The target is a HEPN domain-containing protein from Thermoprotei: MSLEEYVLELASKDLDPQERARESIQVARDLLEQAREELEKGDVRQVAEKAWSAAALAVKAYAWWREGKRLVSHGDLWTYKRRMEAEIGEWVYNTWAIAHSIYTCFYEGWCSREDVEKALKEVEKLVDEVESRIKLQSSGRQYGENKLKP

The starting design is a 72-residue minibinder: SRMDEIKKQVAKILTRIFEQRVKNILDSHKETGGSKLSKEEAIEKIKETREKYARKFEELSEEAQRDVEAAQ

Backbone model:
């Protein structure tokens, strides 16, 4: 668990699910900004760690936003991103797989700068998409999702 | 230090939450032209919110300190 994730959990105890989703996606954004800084330094390992953490937080944020659901295990994340694939698009699978694979390569040190930069771009796309959906609903103006009928 | 980094992150996240809560208070006042929440009431809620998050910073910093010490 990253420092940012630890603090998020600590600070989120009294937040409702929509607030938790918003803060989770903002922490994912913070991690992506930090990953860009590490990329400039050539620290491939830090880029990979931060990109993976950001992808995981985006999935957790989506679950909070969509269902008020806490995802705990790696298996929970993997299972839940399938819903994101169905609702957002098949590209979510590719982004998730890329983020997961670069996490492994930092232990071995064989990921190229180009590999992690491509993964970072894909994770940024996922974070952008999730943030867009959350912001639309969390504005003071209630849009159609809150008025959906059974 | 590890605690300095933790405190910086606590402050960053709590400030964002505080700012969102203040925005919600101000929006409530503006949207109703003051009929639900007067200017004076909004100012008081903002002051209370500031005090709340100042206390939360201290509380969460202390909790993080205990967690760091327990991991040693």
């Amino acid at each position: 668990m990253s420092l940012e994730e630890y603090v998020l959990e600590l600070a989120s105890k009294d937040l409702d699910p929509q607030e938790r989703a918003r803060e989770s996606i903002q922490v994912a954004r913070d991690l992506l900004e930090q990953a860009r800084e590490e990329l400039e330094k050539g620290d491939v390992r830090q880029v990979a760690e931060k990109a993976w953490s950001a992808a995981a937080l985006a999935v957790k944020a989506y679950a909070w936003w969509r269902e008020g659901k806490r995802l705990v295990s790696h298996g929970d994340l993997w299972t839940y991103k399938r819903r994101m694939e169905a609702e957002i698009g098949e590209w979510v699978y590719n982004t998730w797989a890329i983020a997961h694979s670069i996490y492994t390569c930092f232990y071995e040190g064989w990921c190229s700068r180009e590999d992690v930069e491509k993964a970072l771009k894909e994770v940024e796309k996922l974070v952008d998409e999730v943030e867009s959906r959350i912001k639309l609903q969390s504005s003071g103006r209630q849009y159609g999702e809150n008025k959906l009928k059974p | 230090s590890r605690m300095d980094e933790i405190k910086k992150q606590v402050a960053k996240i709590l400030t964002r939450i505080f700012e969102q809560r203040v925005k919600n208070i101000l929006d409530s006042h503006k949207e109703t032209g003051g009929s639900k929440l007067s200017k004076e009431e909004a100012i008081e809620k903002i002051k209370e919110t500031r005090e709340k998050y100042a206390r939360k910073f201290e509380e969460l910093s202390e909790e993080a300190q205990r967690d760091v010490e327990a991991a040693q």

The site is largely helical, with a hydrophobic patch bordered by charged residues. On the binder's first helix, Ile6, Gln9, Val10, Ile13 and Ile17 cover target Leu3, Val7, Leu8, Leu15 and Val27, while binder Lys12, Arg16 and Arg21 form salt bridges along an acidic edge made of target Glu19, Glu23 and Asp30. The second helix lays Leu60 against target Leu10 and Ala11 and makes polar contacts with target Tyr6, Lys13 and Asp14.

Nothing here has been measured: all structures and effects on binding are a model's predictions. Each variant is made from, and compared with, the incumbent, the best design up to that point.

Arg16Tyr/Ile17Lys is predicted to destabilize the complex severely. In the incumbent, Arg16 forms salt bridges with target Glu23 and Asp30, and Ile17 rests against target Leu15 and Glu23. The variant cannot be placed reliably on the target, so its contacts are unknown. Losing the salt bridges or putting a charge beside a leucine could each be costly, but the mutations are not separated.

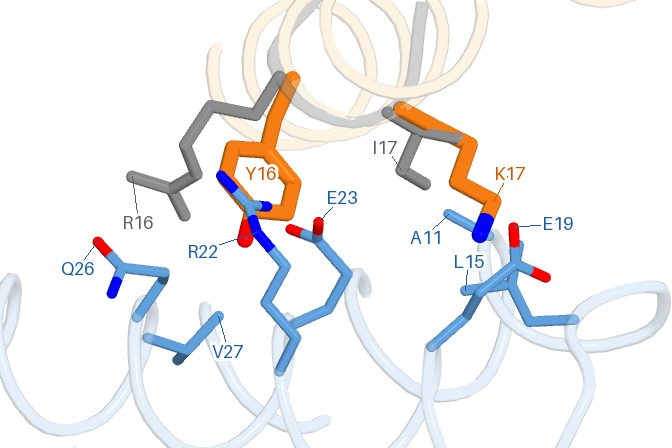
Arg16Tyr/Ile17Lys is laid onto the earlier design's pose near target Leu15, Glu23 and Gln26, with old side chains gray, new ones orange and target residues blue. Here and below, any dashes link polar atoms that lie close in one sampled model; only those that persist from model to model count as bonds in the text.

Arg2Ile/Asp4Glu is predicted to be tolerated, without enough change to replace the incumbent. Neither position holds a consistent contact with the target before or after, which probably explains the indifference, although nearby binder Glu5 now meets target Leu3.

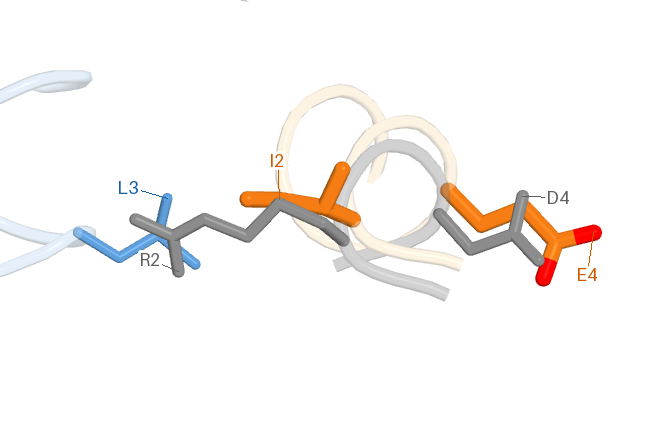
Arg2Ile/Asp4Glu is shown with target Leu3.

Lys12Glu is predicted to be highly damaging. The lysine on the first helix pairs with target Asp30, and with glutamate in its place no dependable binding arrangement emerges. The likely cause is repulsion, since the mutation points a carboxylate toward the target's acidic edge.

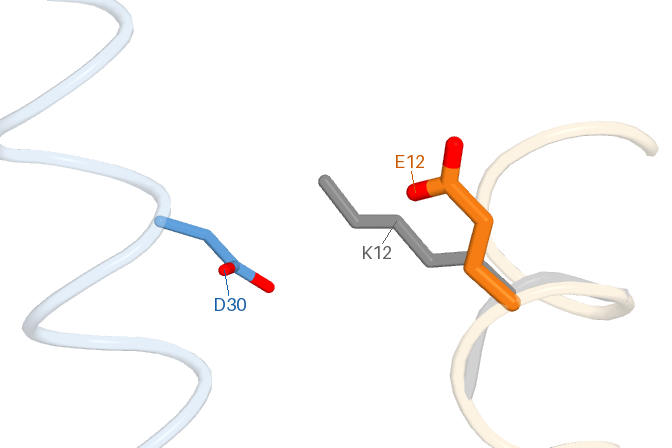
Lys12Glu is shown with target Asp30.

Leu60Arg, on the second helix, is predicted to leave stability about the same and is not kept. The leucine touches target Leu10 and Ala11. Arginine gives up Ala11 but still lies against Leu10, hydrogen bonds to its backbone and reaches target Asp14 for a salt bridge; binder Leu14 meanwhile picks up target Ala11. Arginine's long aliphatic stem seems able to stand in for leucine, while the added polar contacts bring no net benefit.

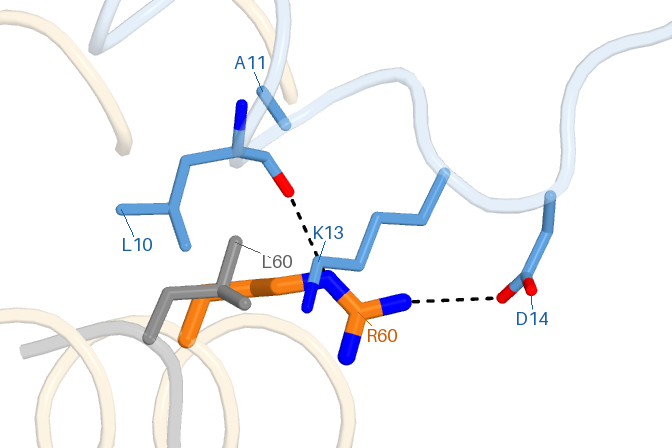
Leu60Arg appears among target Leu10, Ala11, Lys13 and Asp14.

Ser28Tyr is predicted to stabilize the complex, and this variant becomes the incumbent. Serine, far along the first helix, has no lasting partner, whereas tyrosine reaches Lys147 and Leu148 in the target's C-terminal tail. Binder Arg21 also gains contact with target Lys149, despite their like charges, and a hydrogen bond to the backbone of target Pro150. The larger side chain appears to help recruit the tail into the interface.

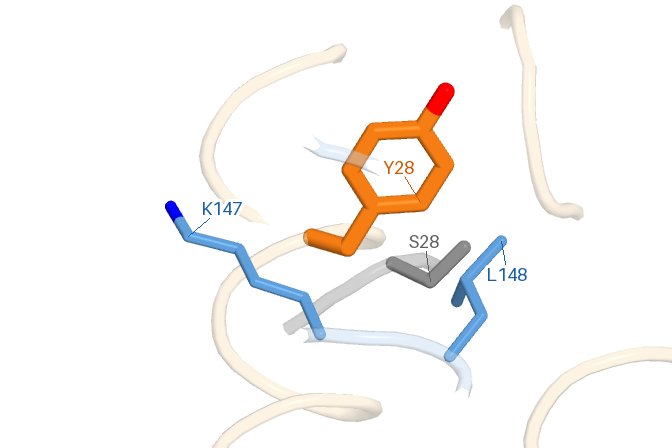
Ser28Tyr is shown beside target Lys147 and Leu148.

Glu5Arg/Leu14Lys is predicted to be damaging. In the incumbent these first-helix residues only graze target Leu3 and Ala11, respectively. The new Arg5 sits near the like charge of target Lys50, and Lys14 finds no regular partner. Binder Tyr28 also loses target Lys147, and binder Lys56 loses its salt bridge to target Asp14. Either charge repulsion or the removal of a hydrophobic side chain could be responsible.

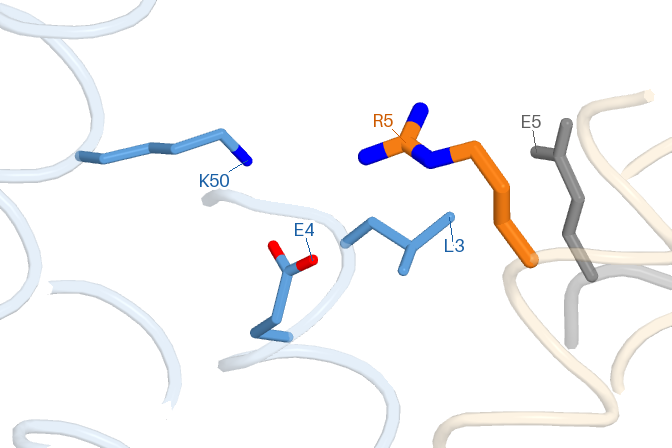
Glu5Arg is shown with target Leu3, Glu4 and Lys50.

Tyr28Arg is predicted to destabilize the complex. The ring's contacts with target Lys147 and Leu148 vanish without replacement, and binder Arg21 lets go of target Lys149 and Pro150. A positive side chain is plausibly a poor match for a leucine flanked by lysines, so the tail is less well held.

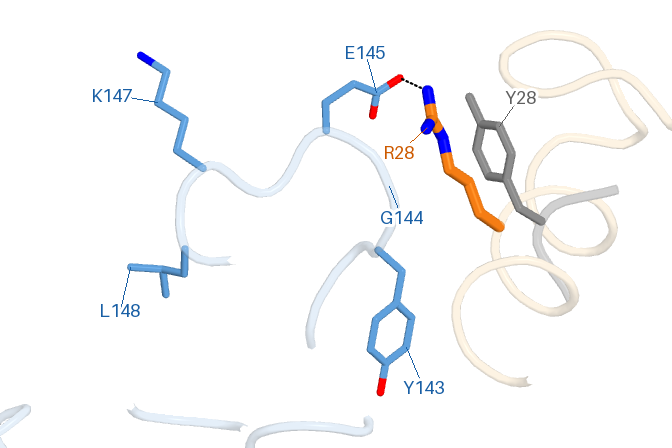
Tyr28Arg is shown with target tail residues including Tyr143, Lys147 and Leu148.

For Glu63Asp, the predicted effect is damaging. Glutamate on the second helix lies against target Leu10 and forms a salt bridge with target Lys13, while aspartate only brushes them. A new contact between binder Gln20 and target Arg22 does not compensate. Because the charge is unchanged and the side chain is one methylene shorter, reach is probably what matters.

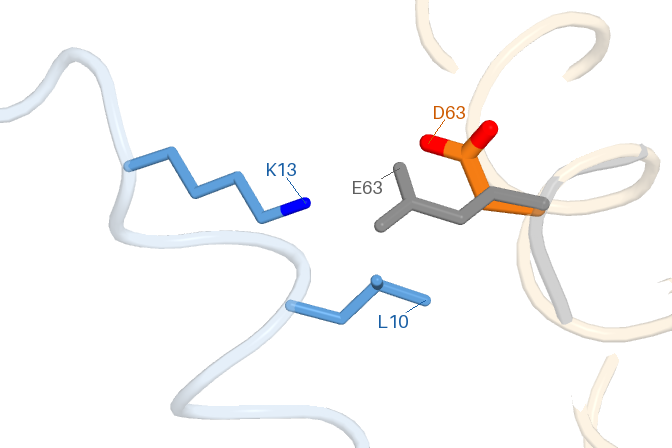
Glu63Asp appears with target Leu10 and Lys13.

Gln9Ile is predicted to be advantageous and joins Ser28Tyr in the incumbent. Glutamine contacts target Leu3 and Val7; isoleucine keeps both and adds target Glu4. Elsewhere, binder Gln20 meets target Arg22 and binder Lys52 regains a salt bridge with target Asp14. A branched hydrocarbon likely suits this nonpolar surface better than an amide, which sheds water there without gaining hydrogen bonds.

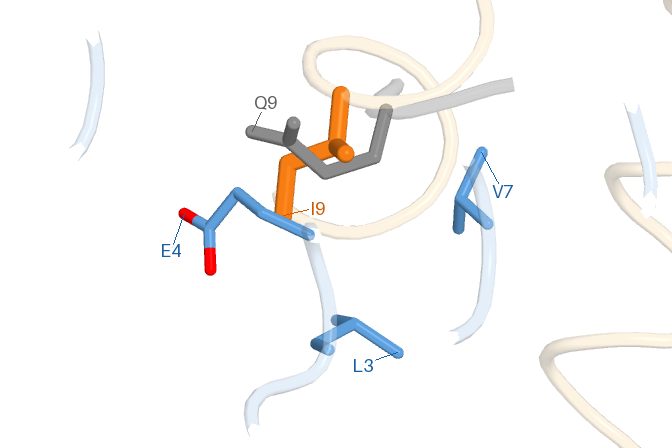
Gln9Ile is shown against target Leu3, Glu4 and Val7.

Asn24Met is predicted to destabilize the complex greatly. The first-helix asparagine rests against target Lys147, but methionine keeps no consistent contact, and the binder shifts on the target. Binder Gln20, Lys45 and Thr49 come away from target Arg22, Leu148 and Pro150, respectively. The penalty may stem from this wider rearrangement, though the contacts do not reveal why methionine provokes it.

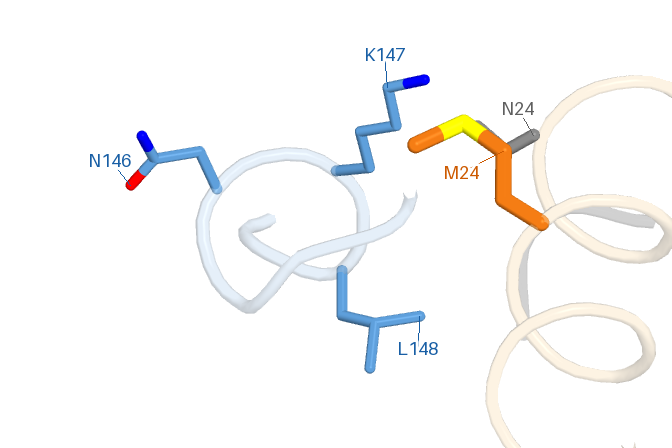
Asn24Met is shown near target Asn146, Lys147 and Leu148.

Val10Leu/Lys52Tyr is predicted to stabilize the complex substantially, and both mutations are carried forward. Leu10 touches target Val7 as valine did, while its neighbours engage more fully: binder Ile6 gains target Leu3 and Val7, and binder Ile13 gains target Ala11. On the second helix, Tyr52 stays against target Pro150 but gives up lysine's hydrogen bond to that residue's backbone and its salt bridge with target Asp14. Binder Thr49 and Leu60 lose target Pro150 and Ala11, respectively. Better nonpolar fit seems to outweigh these losses, but neither mutation can be credited alone.

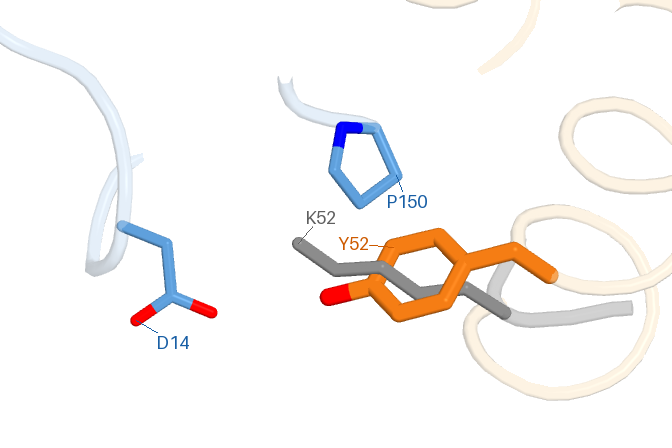
Lys52Tyr is shown with target Asp14 and Pro150.

Tyr28Leu is predicted to be tolerated, and the incumbent keeps its tyrosine. In this background either side chain lies against target Leu148. Taken with the poorer showing of serine and arginine, this suggests that position 28 needs hydrophobic bulk, which need not be aromatic.

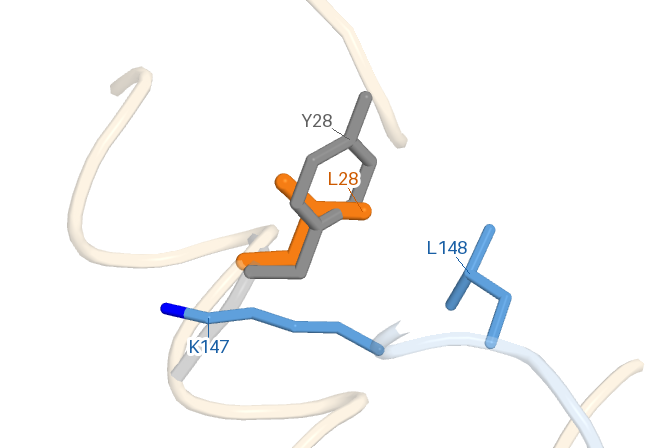
Tyr28Leu appears beside target Lys147 and Leu148.

With Lys12Phe/Arg16Thr, predicted stability is essentially unchanged, so the incumbent stands. Lys12 by now touches target Asp30 without a salt bridge, and phenylalanine spreads across target Gln26, Val27 and Asp30. Thr16 replaces arginine's salt bridges to target Glu23 and Asp30 with a hydrogen bond to Glu23, and binder Leu60 regains target Ala11. Broader packing may offset the lost charge pairing. Positive charge at these positions is evidently dispensable in this combination, which supports repulsion as the trouble with Lys12Glu.

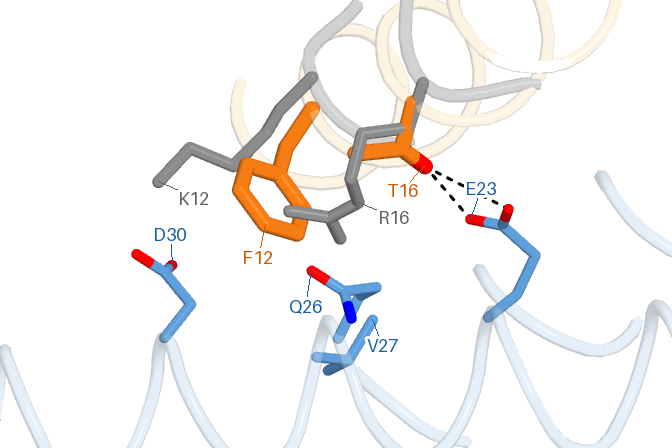
Lys12Phe/Arg16Thr is shown with target Glu23, Gln26, Val27 and Asp30.

Glu31Phe is predicted to be neutral and is not adopted. Near the end of the first helix, a salt bridge with target Lys147 gives way to contact with target Tyr143. Binder Tyr28 also reaches that tyrosine, and binder Asn24 hydrogen bonds to the backbone of target Lys147. These look like comparable ways of holding the tail.

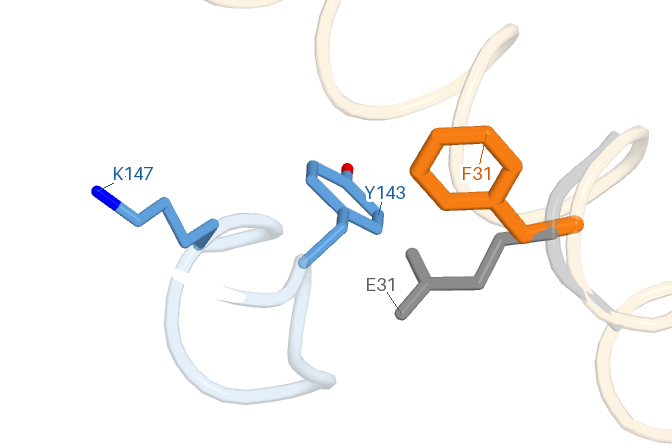
Glu31Phe is shown near target Tyr143 and Lys147.

Ile13Arg/Asn24Met is predicted to be damaging. Ile13 sits amid target Val7, Leu8, Ala11 and Val27; arginine retains only Val27 and pairs with target Asp30. Binder Ile6 and Ile9 lose target Val7 and Glu4, respectively, although binder Leu14 and Ile17 take up target Ala11. Met24 trades asparagine's faint contact with target Lys147 and Leu148 for target Tyr143. Disrupting the hydrophobic centre is a plausible cause, but Asn24Met alone is harmful in an earlier background, so the blame cannot be assigned to arginine.

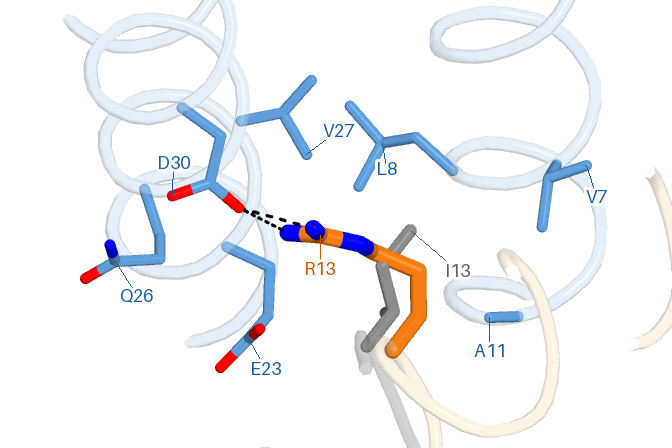
Ile13Arg is shown among target residues including Val7, Leu8, Ala11, Val27 and Asp30.

Tyr53Arg is predicted to be tolerated but does not displace the incumbent. The second-helix tyrosine lies against target Pro150 and hydrogen bonds to its backbone, whereas arginine makes no persistent contact. Binder Phe18 comes into contact with that proline, which may cover the loss. Binder Ile13 and Arg16 also settle against target Glu23, with Ile13 leaving target Ala11.

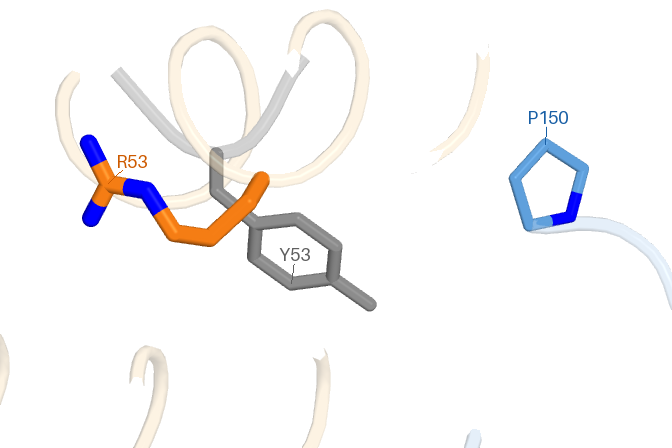
Tyr53Arg is shown with target Pro150.

The best design overall carries Gln9Ile/Val10Leu/Ser28Tyr/Lys52Tyr. It is predicted to form a far more stable complex than the starting design, and its interface is modelled with confidence. Its sequence is: SRMDEIKKILAKILTRIFEQRVKNILDYHKETGGSKLSKEEAIEKIKETREYYARKFEELSEEAQRDVEAAQ

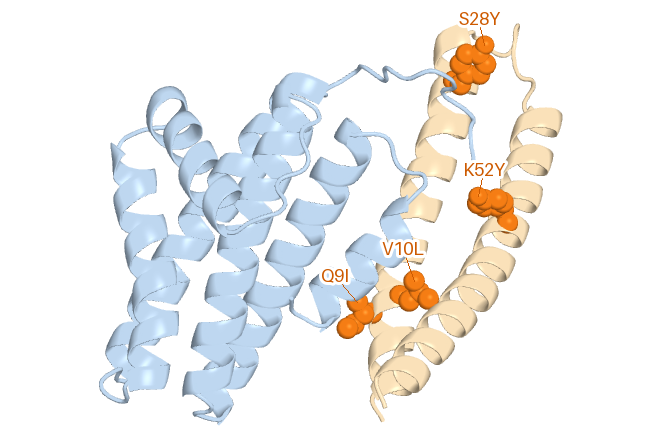
The whole final complex is shown with the target pale blue, the binder pale orange and the side chains of Gln9Ile/Val10Leu/Ser28Tyr/Lys52Tyr as orange spheres.

The predictions favor a binder with a continuous aliphatic face on its first helix, built from Ile6, Ile9, Leu10, Ile13 and Ile17, over target Leu3, Val7, Leu8, Ala11, Leu15 and Val27. They also favor engaging the target's tail, with tyrosine or leucine at binder position 28 against target Leu148. Binder Tyr52, favored together with Leu10, meets target Pro150, and binder Arg21 links target Glu19 to the tail's backbone. Position 63 does better with glutamate's reach to target Leu10 and Lys13. Along the acidic edge, binder positions 12 and 16 accept either lysine with arginine or phenylalanine with threonine, and positions 2, 4, 31, 53 and 60 show some latitude.

The predictions argue against a negative charge at binder position 12, methionine at 24, serine or arginine at 28 and aspartate at 63. Less certainly, because the evidence comes from paired mutations, they also disfavor arginine at 5, tyrosine at 16 and positive charges in place of the hydrophobic residues at 13, 14 and 17.